The binder covered a loop-rich surface of an NADP-dependent oxidoreductase domain-containing protein from Dothideomycetes, where aromatic rings and methionines lie among polar and charged groups.

Target sequence: MVKLVAGLMGSSVATGSTKLSSTDQLRPFLSILHNHNITELDTARVYNSGKSEEDLGAIPEAKDDFTIATKAPGFSPGSLTIEGIIANCNASLAALKQDRIELYYFHGPDRQTPLEQSCRAIDQLHQEGKIKKFGLSNFNRAEVEEVHSTCAARGWLLPSVYQGGFNPLSRAAEEQLFPTLRKLNMSFYAFSPLGGGYFSKSTEELRVPPAGGRFDQMKHFKSMYVNDLSLELHDMLSSACAEEGVTLKAATLRYLAHHSALGSQDAIILGASSQGQMEENLEACEAGPLPGSVVAAFETLWARYKGHGYSEMYCV

The starting design was a 64-residue minibinder: MKLQYTVSDFKDPDSYLDFLYTLQYLVEKGELKGVLDEEQKQEIRDAVKELKEEGYDFEFDFGE

In silico complex, binder last:
Amino acid sequence: MVKLVAGLMGSSVATGSTKLSSTDQLRPFLSILHNHNITELDTARVYNSGKSEEDLGAIPEAKDDFTIATKAPGFSPGSLTIEGIIANCNASLAALKQDRIELYYFHGPDRQTPLEQSCRAIDQLHQEGKIKKFGLSNFNRAEVEEVHSTCAARGWLLPSVYQGGFNPLSRAAEEQLFPTLRKLNMSFYAFSPLGGGYFSKSTEELRVPPAGGRFDQMKHFKSMYVNDLSLELHDMLSSACAEEGVTLKAATLRYLAHHSALGSQDAIILGASSQGQMEENLEACEAGPLPGSVVAAFETLWARYKGHGYSEMYCV
Amino acid sequence: MKLQYTVSDFKDPDSYLDFLYTLQYLVEKGELKGVLDEEQKQEIRDAVKELKEEGYDFEFDFGE
């Protein structure tokens, strides 16, 4: 079974959640994770405006029972300068009340800062004992290769984890990214395993048009997984699951954990909007491999959806 | 210093959300003062309105 990592952005579905916005809400959630032998948490400097890290730092069990991954803010100019990375890492250590971060990501690129400067900051933090492993998110394949070659040429800490979107409706990374990651000795940590709600909602629920004003960005994203072809495939997959007495959501998590291209070095980042939902998702994964007919339905889904313009939804 | 991305540059919902959470954090820290013009602020306001309708808990205080 592929390793499970708990994501702390709140909800992993398309709709947001505030249910993990305090220590009172977070502590029982961590207890469920611990009882299911989850050992890794994923957060970021920017989650809940810094409060995600602060709440974890306020809970001794977070440090005692888990390793914590977090992320340096990216995207904005100057975010991945040496000064920016060092300042943000120190802020995360202070908020988490820890001396070392197990896995530290660039949350996204800063294409106005030379990658050498950003990579030098990572190696400096590593040499100071402030981070153990280095990861990337929202970088394309060429950028991953450039980061790795920059670090390798200088004997600096190499990136070892890539965090990206992956689910049975969007598997382009298997061909377009995984071979590069394997060559570079990097793990893939899959987020959005339930495809923005595609694998957790009924076909009827998916047909409900997105709410929207004049800005069409959410409408565009929903068309990536809610269209005539994907709805037909959703019906097919849901029927195959129902025939075997498995919910679509449970089947999807079991498919990714037991039957997908994710290997023993990789992970699935699980989020949930509630404690009960997280426990249900963990129990589904523990149920083991799927019946062959359900696995075949997932392969039919990809075979028919591959080559559709939306099958490459994520940065590869 | 100029923002290297706009809200419309993102092609998947996860990087879009990561960008917006990053902007929210930076606005709250005062690190984008004078970086965003009125058109960019309005694009963010429109995006936040759409996201609130989808259940996301975003808020941007541009100091207005």
């Amino acid at each position: 079974m592929v390793k499970l990592v708990a994501g702390l952005m709140g909800s992993s579905v398309a709709t947001g959640s505030t249910k993990l916005s305090s220590t009172d809400q977070l502590r029982p959630f961590l207890s469920i994770l611990h009882n299911h032998n989850i050992t890794e948490l994923d957060t970021a400097r920017v989650y809940n405006s810094g409060k995600s890290e602060e709440d974890l730092g306020a809970i001794p069990e977070a440090k005692d029972d888990f390793t914590i991954a977090t992320k340096a803010p990216g995207f904005s100019p100057g975010s991945l300068t040496i000064e920016g990375i060092i300042a943000n890492c120190n802020a995360s250590l202070a908020a988490l009340k820890q001396d070392r971060i197990e896995l530290y990501y660039f949350h996204g690129p800063d294409r106005q800062t030379p990658l050498e400067q950003s990579c030098r900051a990572i190696d400096q933090l590593h040499q100071e004992g402030k981070i153990k492993k280095f990861g990337l998110s929202n970088f394309n394949r060429a950028e991953v290769e450039e980061v790795h070659s920059t670090c390798a040429a200088r004997g600096w800490l190499l990136p070892s984890v890539y965090q990206g979107g992956f689910n049975p409706l969007s598997r382009a990374a298997e061909e377009q990214l995984f071979p590069t990651l394997r060559k570079l000795n990097m793990s893939f940590y899959a987020f959005s395993p339930l495809g923005g709600g595609y694998f957790s909602k009924s076909t009827e629920e998916l047909r409900v048009p997105p709410a929207g004003g004049r800005f069409d960005q959410m409408k565009h994203f929903k068309s990536m997984y809610v269209n005539d072809l994907s709805l037909e495939l959703h019906d097919m997959l849901s029927s195959a699951c129902a025939e075997e007495g498995v919910t679509l959501k449970a089947a999807t998590l079991r498919y990714l954990a037991h039957h997908s291209a994710l290997g023993s070095q990789d992970a699935i980042i699980l989020g949930a909007s509630s404690q009960g939902q997280m426990e249900e998702n963990l129990e589904a994964c523990e149920a083991g491999p799927l019946p062959g007919s359900v696995v075949a339905a997932f392969e039919t889904l990809w075979a028919r959806y591959k080559g559709h313009g939306y099958s490459e939804m994520y940065c590869v | 210093m100029k923002l290297q991305y706009t809200v419309s540059d993102f092609k998947d919902p996860d990087s879009y959300l990561d960008f917006l959470y990053t902007l929210q954090y930076l606005v709250e820290k005062g690190e984008l003062k004078g970086v965003l013009d009125e058109e960019q602020k309005q694009e963010i306001r429109d995006a936040v309105k759409e996201l609130k309708e989808e259940g996301y808990d975003f808020e941007f205080d541009f100091g207005e």

Its first helix lay across the target's F75, H107 and R45, its second ran past the target's F215 and K222, and its N-terminal loop reached the target's R111. All structures and changes in binding described here were computed, not measured.

## Mutant 1: the middle of helix 1

With S15H, D18T, F19I and E53F, predicted affinity fell far below that of the starting design, which remained the current lead. The binder's D18 had hydrogen-bonded to the target's H107 and N138, whereas threonine only rested against the target's F75 and H107. The new histidine bonded to N138 instead, but the binder shifted and its D14 lost the target's F191 and Y314. Disruption of this polar cluster was a plausible cause.

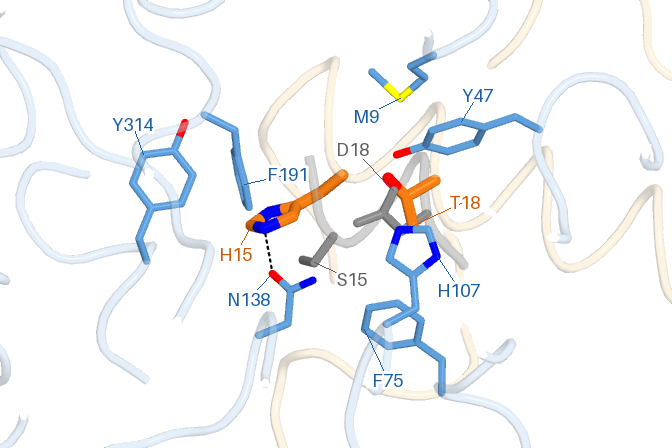
D18T and S15H near the target's H107, N138 and Y314, with old side chains gray, new ones orange and target residues blue. Dashes in these pictures mark polar contacts in a single prediction; the description keeps to bonds found in a majority of the models.

## Mutant 2: a pair of leucines

Here L26T and L51W kept predicted binding about steady, and neither was carried forward. Binder position 26 only grazed the target's S76 before and after. On helix 2, tryptophan preserved leucine's contact with the target's M218, reached F221 and hydrogen-bonded to Q217, but the extra contacts brought no clear benefit.

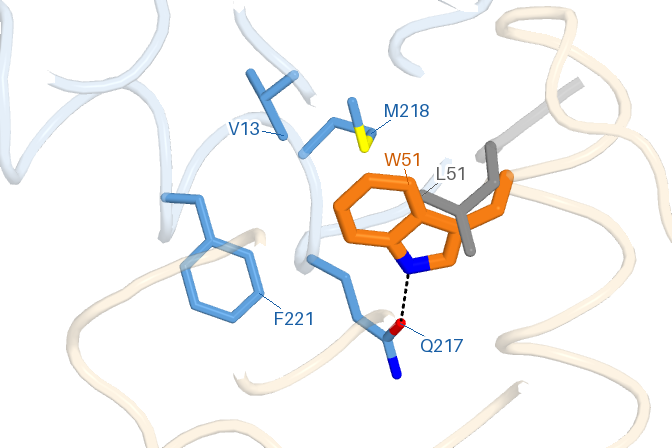
L51W beside the target's Q217, M218 and F221.

## Mutant 3: the N-terminal loop

Introducing Q4E and D12F lowered predicted affinity, so both were dropped. Glutamate lacks glutamine's amide donor, and it gave up hydrogen bonds to the target's D110 and the backbone of F75 and R111. Phenylalanine stayed against the target's M313 and Y314 and added C315, while the binder's nearby D14 lost its bond to Y314. Either mutation could have contributed.

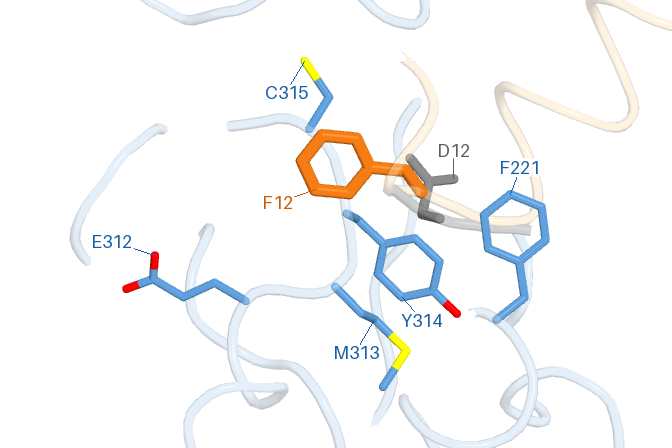
D12F beside the target's M313, Y314 and C315.

## Mutant 4: positions 4 and 28

With Q4E and E28D, predicted affinity improved, and this mutant became the current lead. The binder's E4 traded its old network for a hydrogen bond to the target's Q112, while the shorter D28 kept its bond to the target's S49 and packed against it. The binder shifted, bringing its Y21 onto the target's V46 and Y47 and its E50 to the backbone of the target's H220. Since Q4E also appeared in mutant 3, the accompanying mutation seemed to matter.

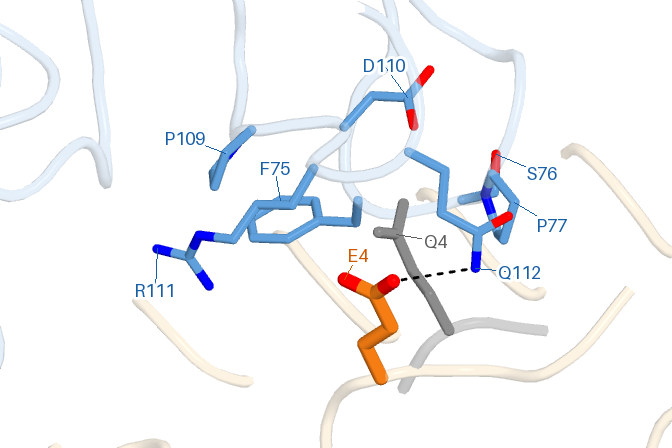
Q4E near the target's D110, R111 and Q112.

## Mutant 5: both helices and the tail

Here Y16F, T22N, E53D and D57I raised predicted binding, and all were carried forward. Threonine 22 on helix 1 had hardly reached the target. Asparagine settled against the target's V46, F75 and H107, hydrogen-bonding to H107 and the G74 backbone, as suits an amide that can both donate and accept.

The binder's F16 kept the ring contact with the target's F221, D53 met the target's P210, and I57 let go of the target's S17. The asparagine looked the likeliest contributor, although it was never tested alone.

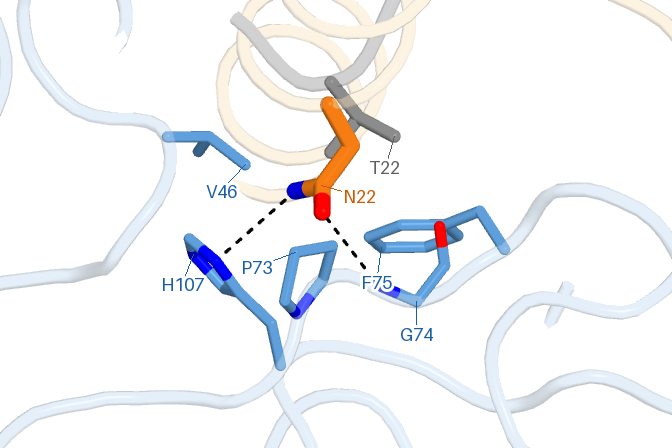
T22N among the target's V46, G74, F75 and H107.

## Mutant 6: aromatics on helix 1

Introducing F19Y and Y21L raised predicted affinity, making this the current lead. Binder position 19 lay against the target's F75 with either ring. Leucine 21 kept tyrosine's contacts with the target's M9 and Y47 and added S12, suggesting that a compact hydrophobic side chain suited this patch. Elsewhere, the binder's Y5 gained contact with F75, and its K11 with the target's M224.

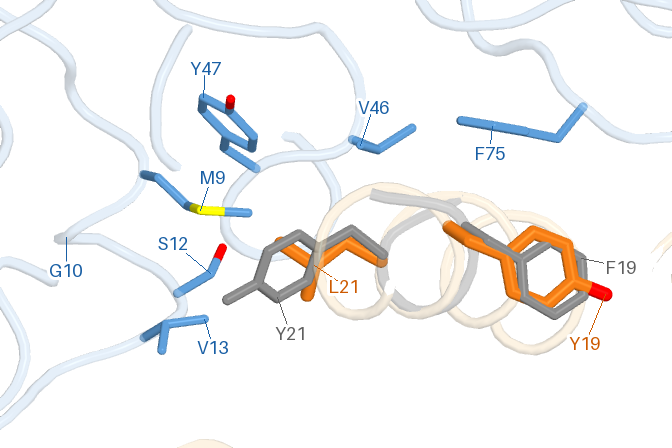
Y21L and F19Y with the target's M9, S12, Y47 and F75.

## Mutant 7: charges and polar groups

With K2R, L17Q, Q24R and Y25E, predicted affinity dropped sharply, and the current lead stood. The binder's Y25 had hydrogen-bonded to the target's R45 and covered R45, V46 and P73. Glutamate kept only P73, forming no salt bridge despite its complementary charge. L17Q also exchanged a hydrophobic contact with the target's V13 for one with M9. The binder's R2 made a backbone hydrogen bond to the target's Q112, while position 24 stayed peripheral.

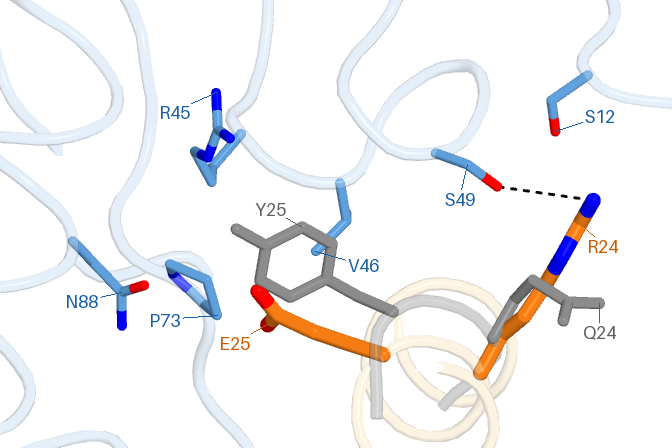
Y25E and Q24R near the target's R45, V46, S49 and P73.

## Mutant 8: positions 11 and 50

Here K11D and E50V greatly lowered predicted binding and were discarded. The binder's E50 had hydrogen-bonded to the backbone of the target's H220, F221 and K222, a natural role for a carboxylate. Valine touched the target's M218 and F221 but had no side-chain acceptor to replace those bonds. Aspartate 11 kept the target's M224 and lost M313, so it may have shared the cost.

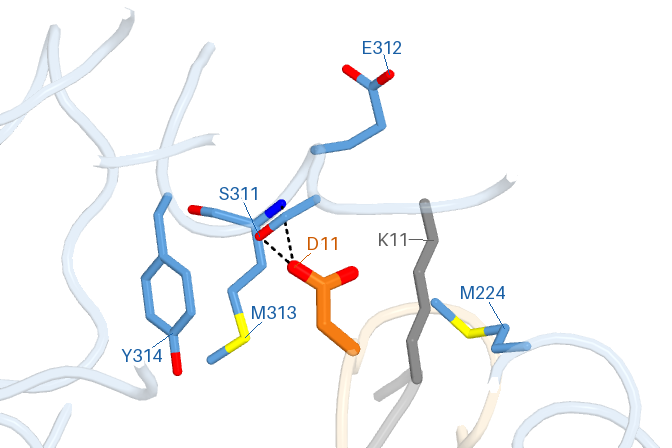
K11D near the target's M224 and M313.

## Mutant 9: acidic side chains

Introducing E4K, D12S, D18A and E50V cut predicted affinity severely, leaving the current lead unchanged. Lysine lost the hydrogen bond to the target's Q112, alanine the bond to H107, and valine again the bonds to the backbone around F221. Serine kept the target's Y314 but not M313. New nonpolar contacts, including alanine against the target's F75, apparently could not compensate.

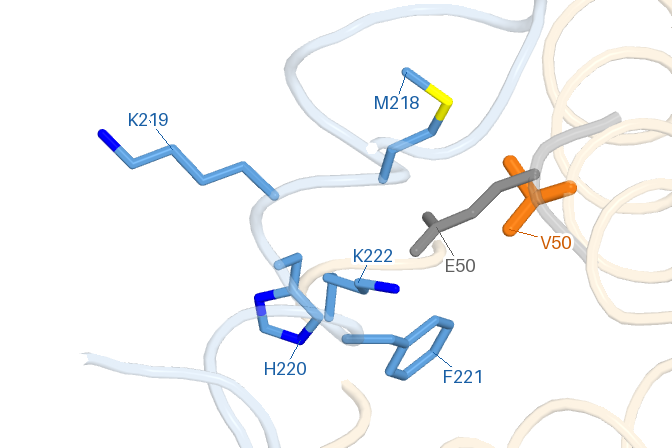
E50V beside the target's M218, H220, F221 and K222.

## Mutant 10: across the interface

With F10Q, N22Y, E54N and I57D, predicted affinity was greatly diminished, and none was kept. The bulky tyrosine bonded to the backbone of the target's S76 in place of G74 and H107. Glutamine 10 lost the hold on the target's F75 and H220, and asparagine 54 reduced salt bridges with the target's K201 and K222 to a hydrogen bond with K201. Aspartate 57 gained a salt bridge to the target's K19 but surrendered backbone pairing with A14.

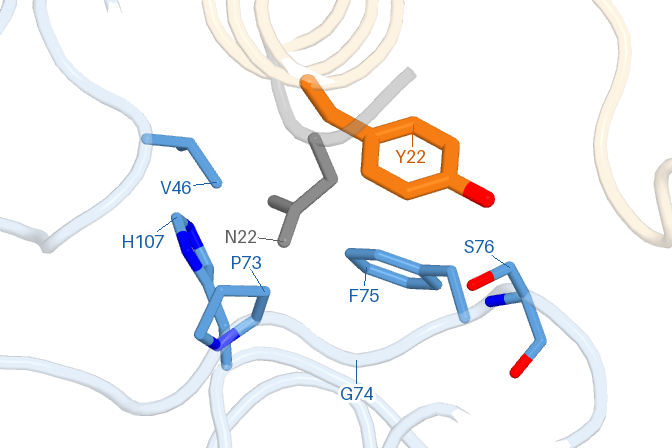
N22Y among the target's G74, F75, S76 and H107.

## Mutant 11: loops and helices

Here Y5I, D18M, D53Y and F58I lowered predicted binding and were set aside. Methionine lay against the target's M9, F75 and H107 without aspartate's hydrogen bond. Neither isoleucine did the work of the ring it replaced: binder position 5 lost its grip on the target's F75 and R111, and position 58 left the target's V13. Tyrosine 53 found the backbone of the target's P209, but the whole binder moved, obscuring individual effects.

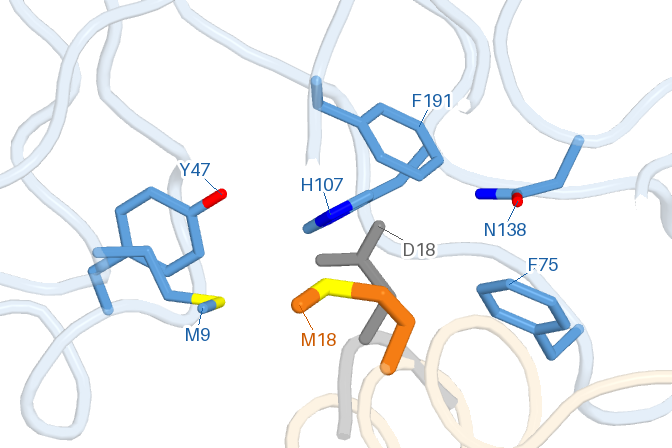
D18M near the target's M9, F75 and H107.

## Mutant 12: neighbors on helix 1

Introducing F16A and L17I left predicted affinity about the same, and the current lead was retained. Alanine still touched the target's F221, while isoleucine kept the target's V13 and added M9. A ring at binder position 16 therefore seemed dispensable, at least alongside this isoleucine.

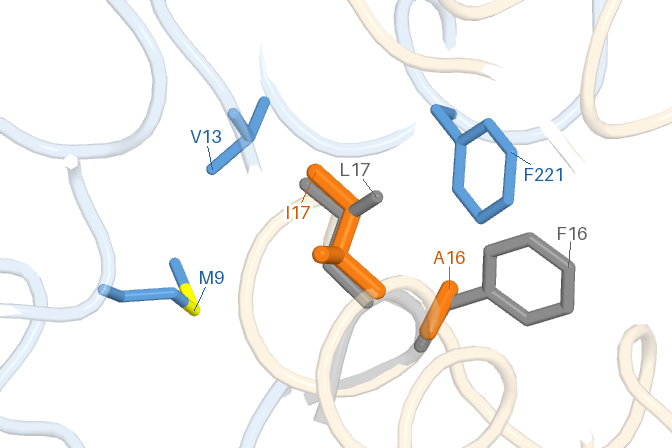
L17I and F16A with the target's M9, V13 and F221.

## Mutant 13: positions 2 and 18

With K2M and D18L, predicted affinity declined, and the pair was dropped. Binder position 2 was marginal before and after, which pointed toward D18L. Leucine is close to aspartate in shape and contacted the target's F75 and H107, but its side chain could not hydrogen-bond. The binder also shifted, losing bonds to the target's Q112 and H220.

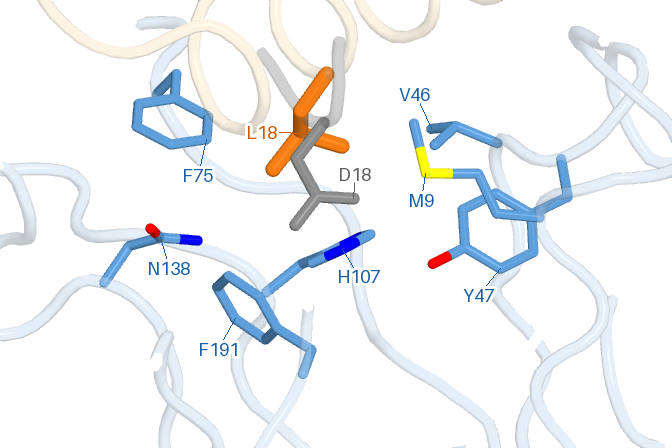
D18L near the target's F75, H107 and N138.

## Mutant 14: positions 3 and 54

Here L3F and E54K lowered predicted binding steeply, and neither was adopted. Binder position 3 went from slight contact to none that persisted. Reversing the charge on helix 2 removed the salt bridges to the target's K201 and K222 and left the new lysine against M218, the more likely source of the loss.

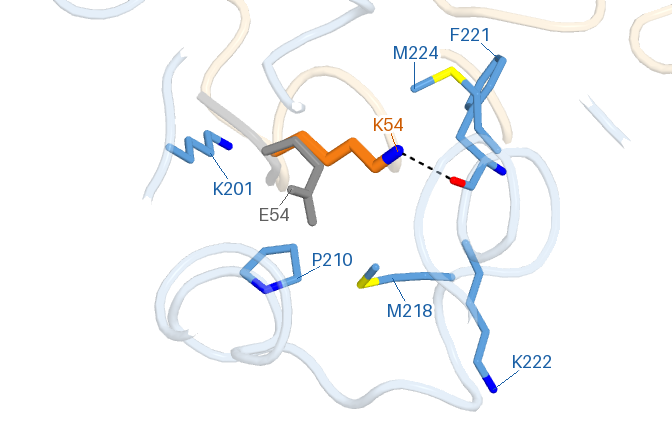
E54K near the target's K201, M218 and K222.

## Mutant 15: positions 11 and 25

Introducing K11H and Y25R greatly reduced predicted affinity, so the current lead stayed. Histidine preserved the contacts with the target's M224 and M313. Arginine still covered the target's V46 and P73 and bonded to N88, but it replaced tyrosine's hydrogen bond to the target's R45 with a nearby positive charge, which was probably repulsive.

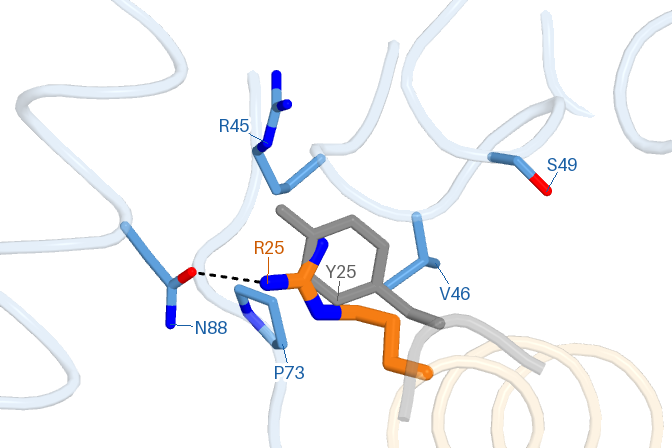
Y25R beside the target's R45, V46, P73 and N88.

## Mutant 16: positions 1 and 22

With M1F and N22Q, predicted affinity fell far below that of the current lead, and both were discarded. Phenylalanine sat on the target's P77 as methionine had. The longer glutamine kept the hydrogen bonds to the target's G74 and H107 and added contact with P73. The contacts did not explain this loss.

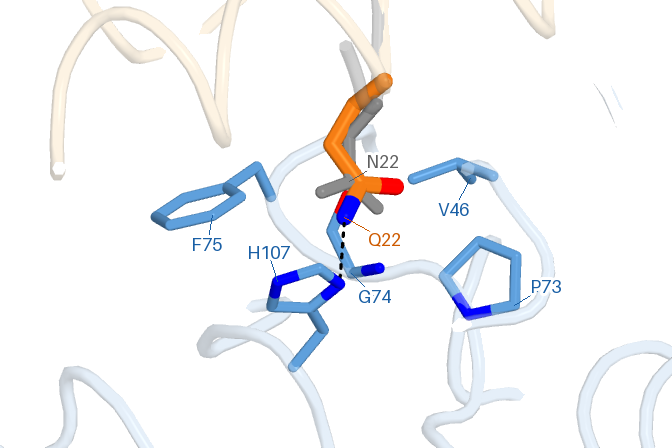
N22Q among the target's P73, G74, F75 and H107.

## What the predictions favored

The best design was mutant 6, predicted to bind far better than the start and carrying Q4E, Y16F, F19Y, Y21L, T22N, E28D, E53D and D57I.

Final sequence: MKLEYTVSDFKDPDSFLDYLLNLQYLVDKGELKGVLDEEQKQEIRDAVKELKDEGYIFEFDFGE

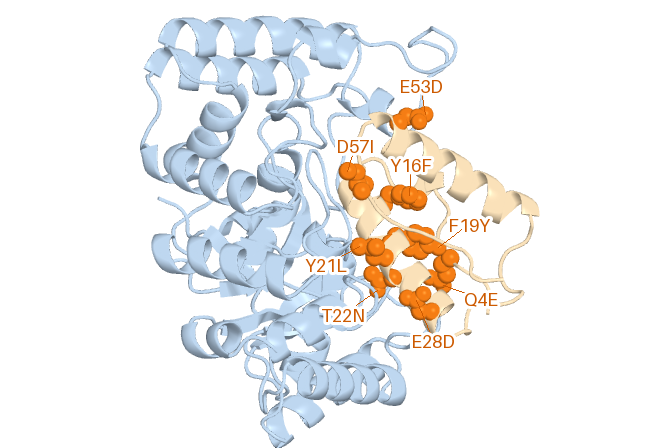
The final complex, with the target pale blue, the binder pale orange and side chains that differ from the start as orange spheres.

In this confidently modelled interface, helix 1 carried the central contacts. The predictions favored short hydrogen-bonding side chains facing the target's H107, with aspartate at binder position 18 and asparagine at 22. Around them they favored leucine at 21 against the target's M9 and Y47, tyrosine at 25 against R45, and aromatic rings at 5, 10 and 19 around F75. On helix 2 they favored glutamates, at 50 for the target's backbone from H220 to K222 and at 54 for its K201 and K222.

Because mutations always came in groups, each preference remains an inference. The changes to avoid appeared to be replacing the carboxylates at binder positions 18, 50 or 54, enlarging residue 22, and putting either charge at 25. Added nonpolar contact did not make up for losing these polar interactions in the predictions.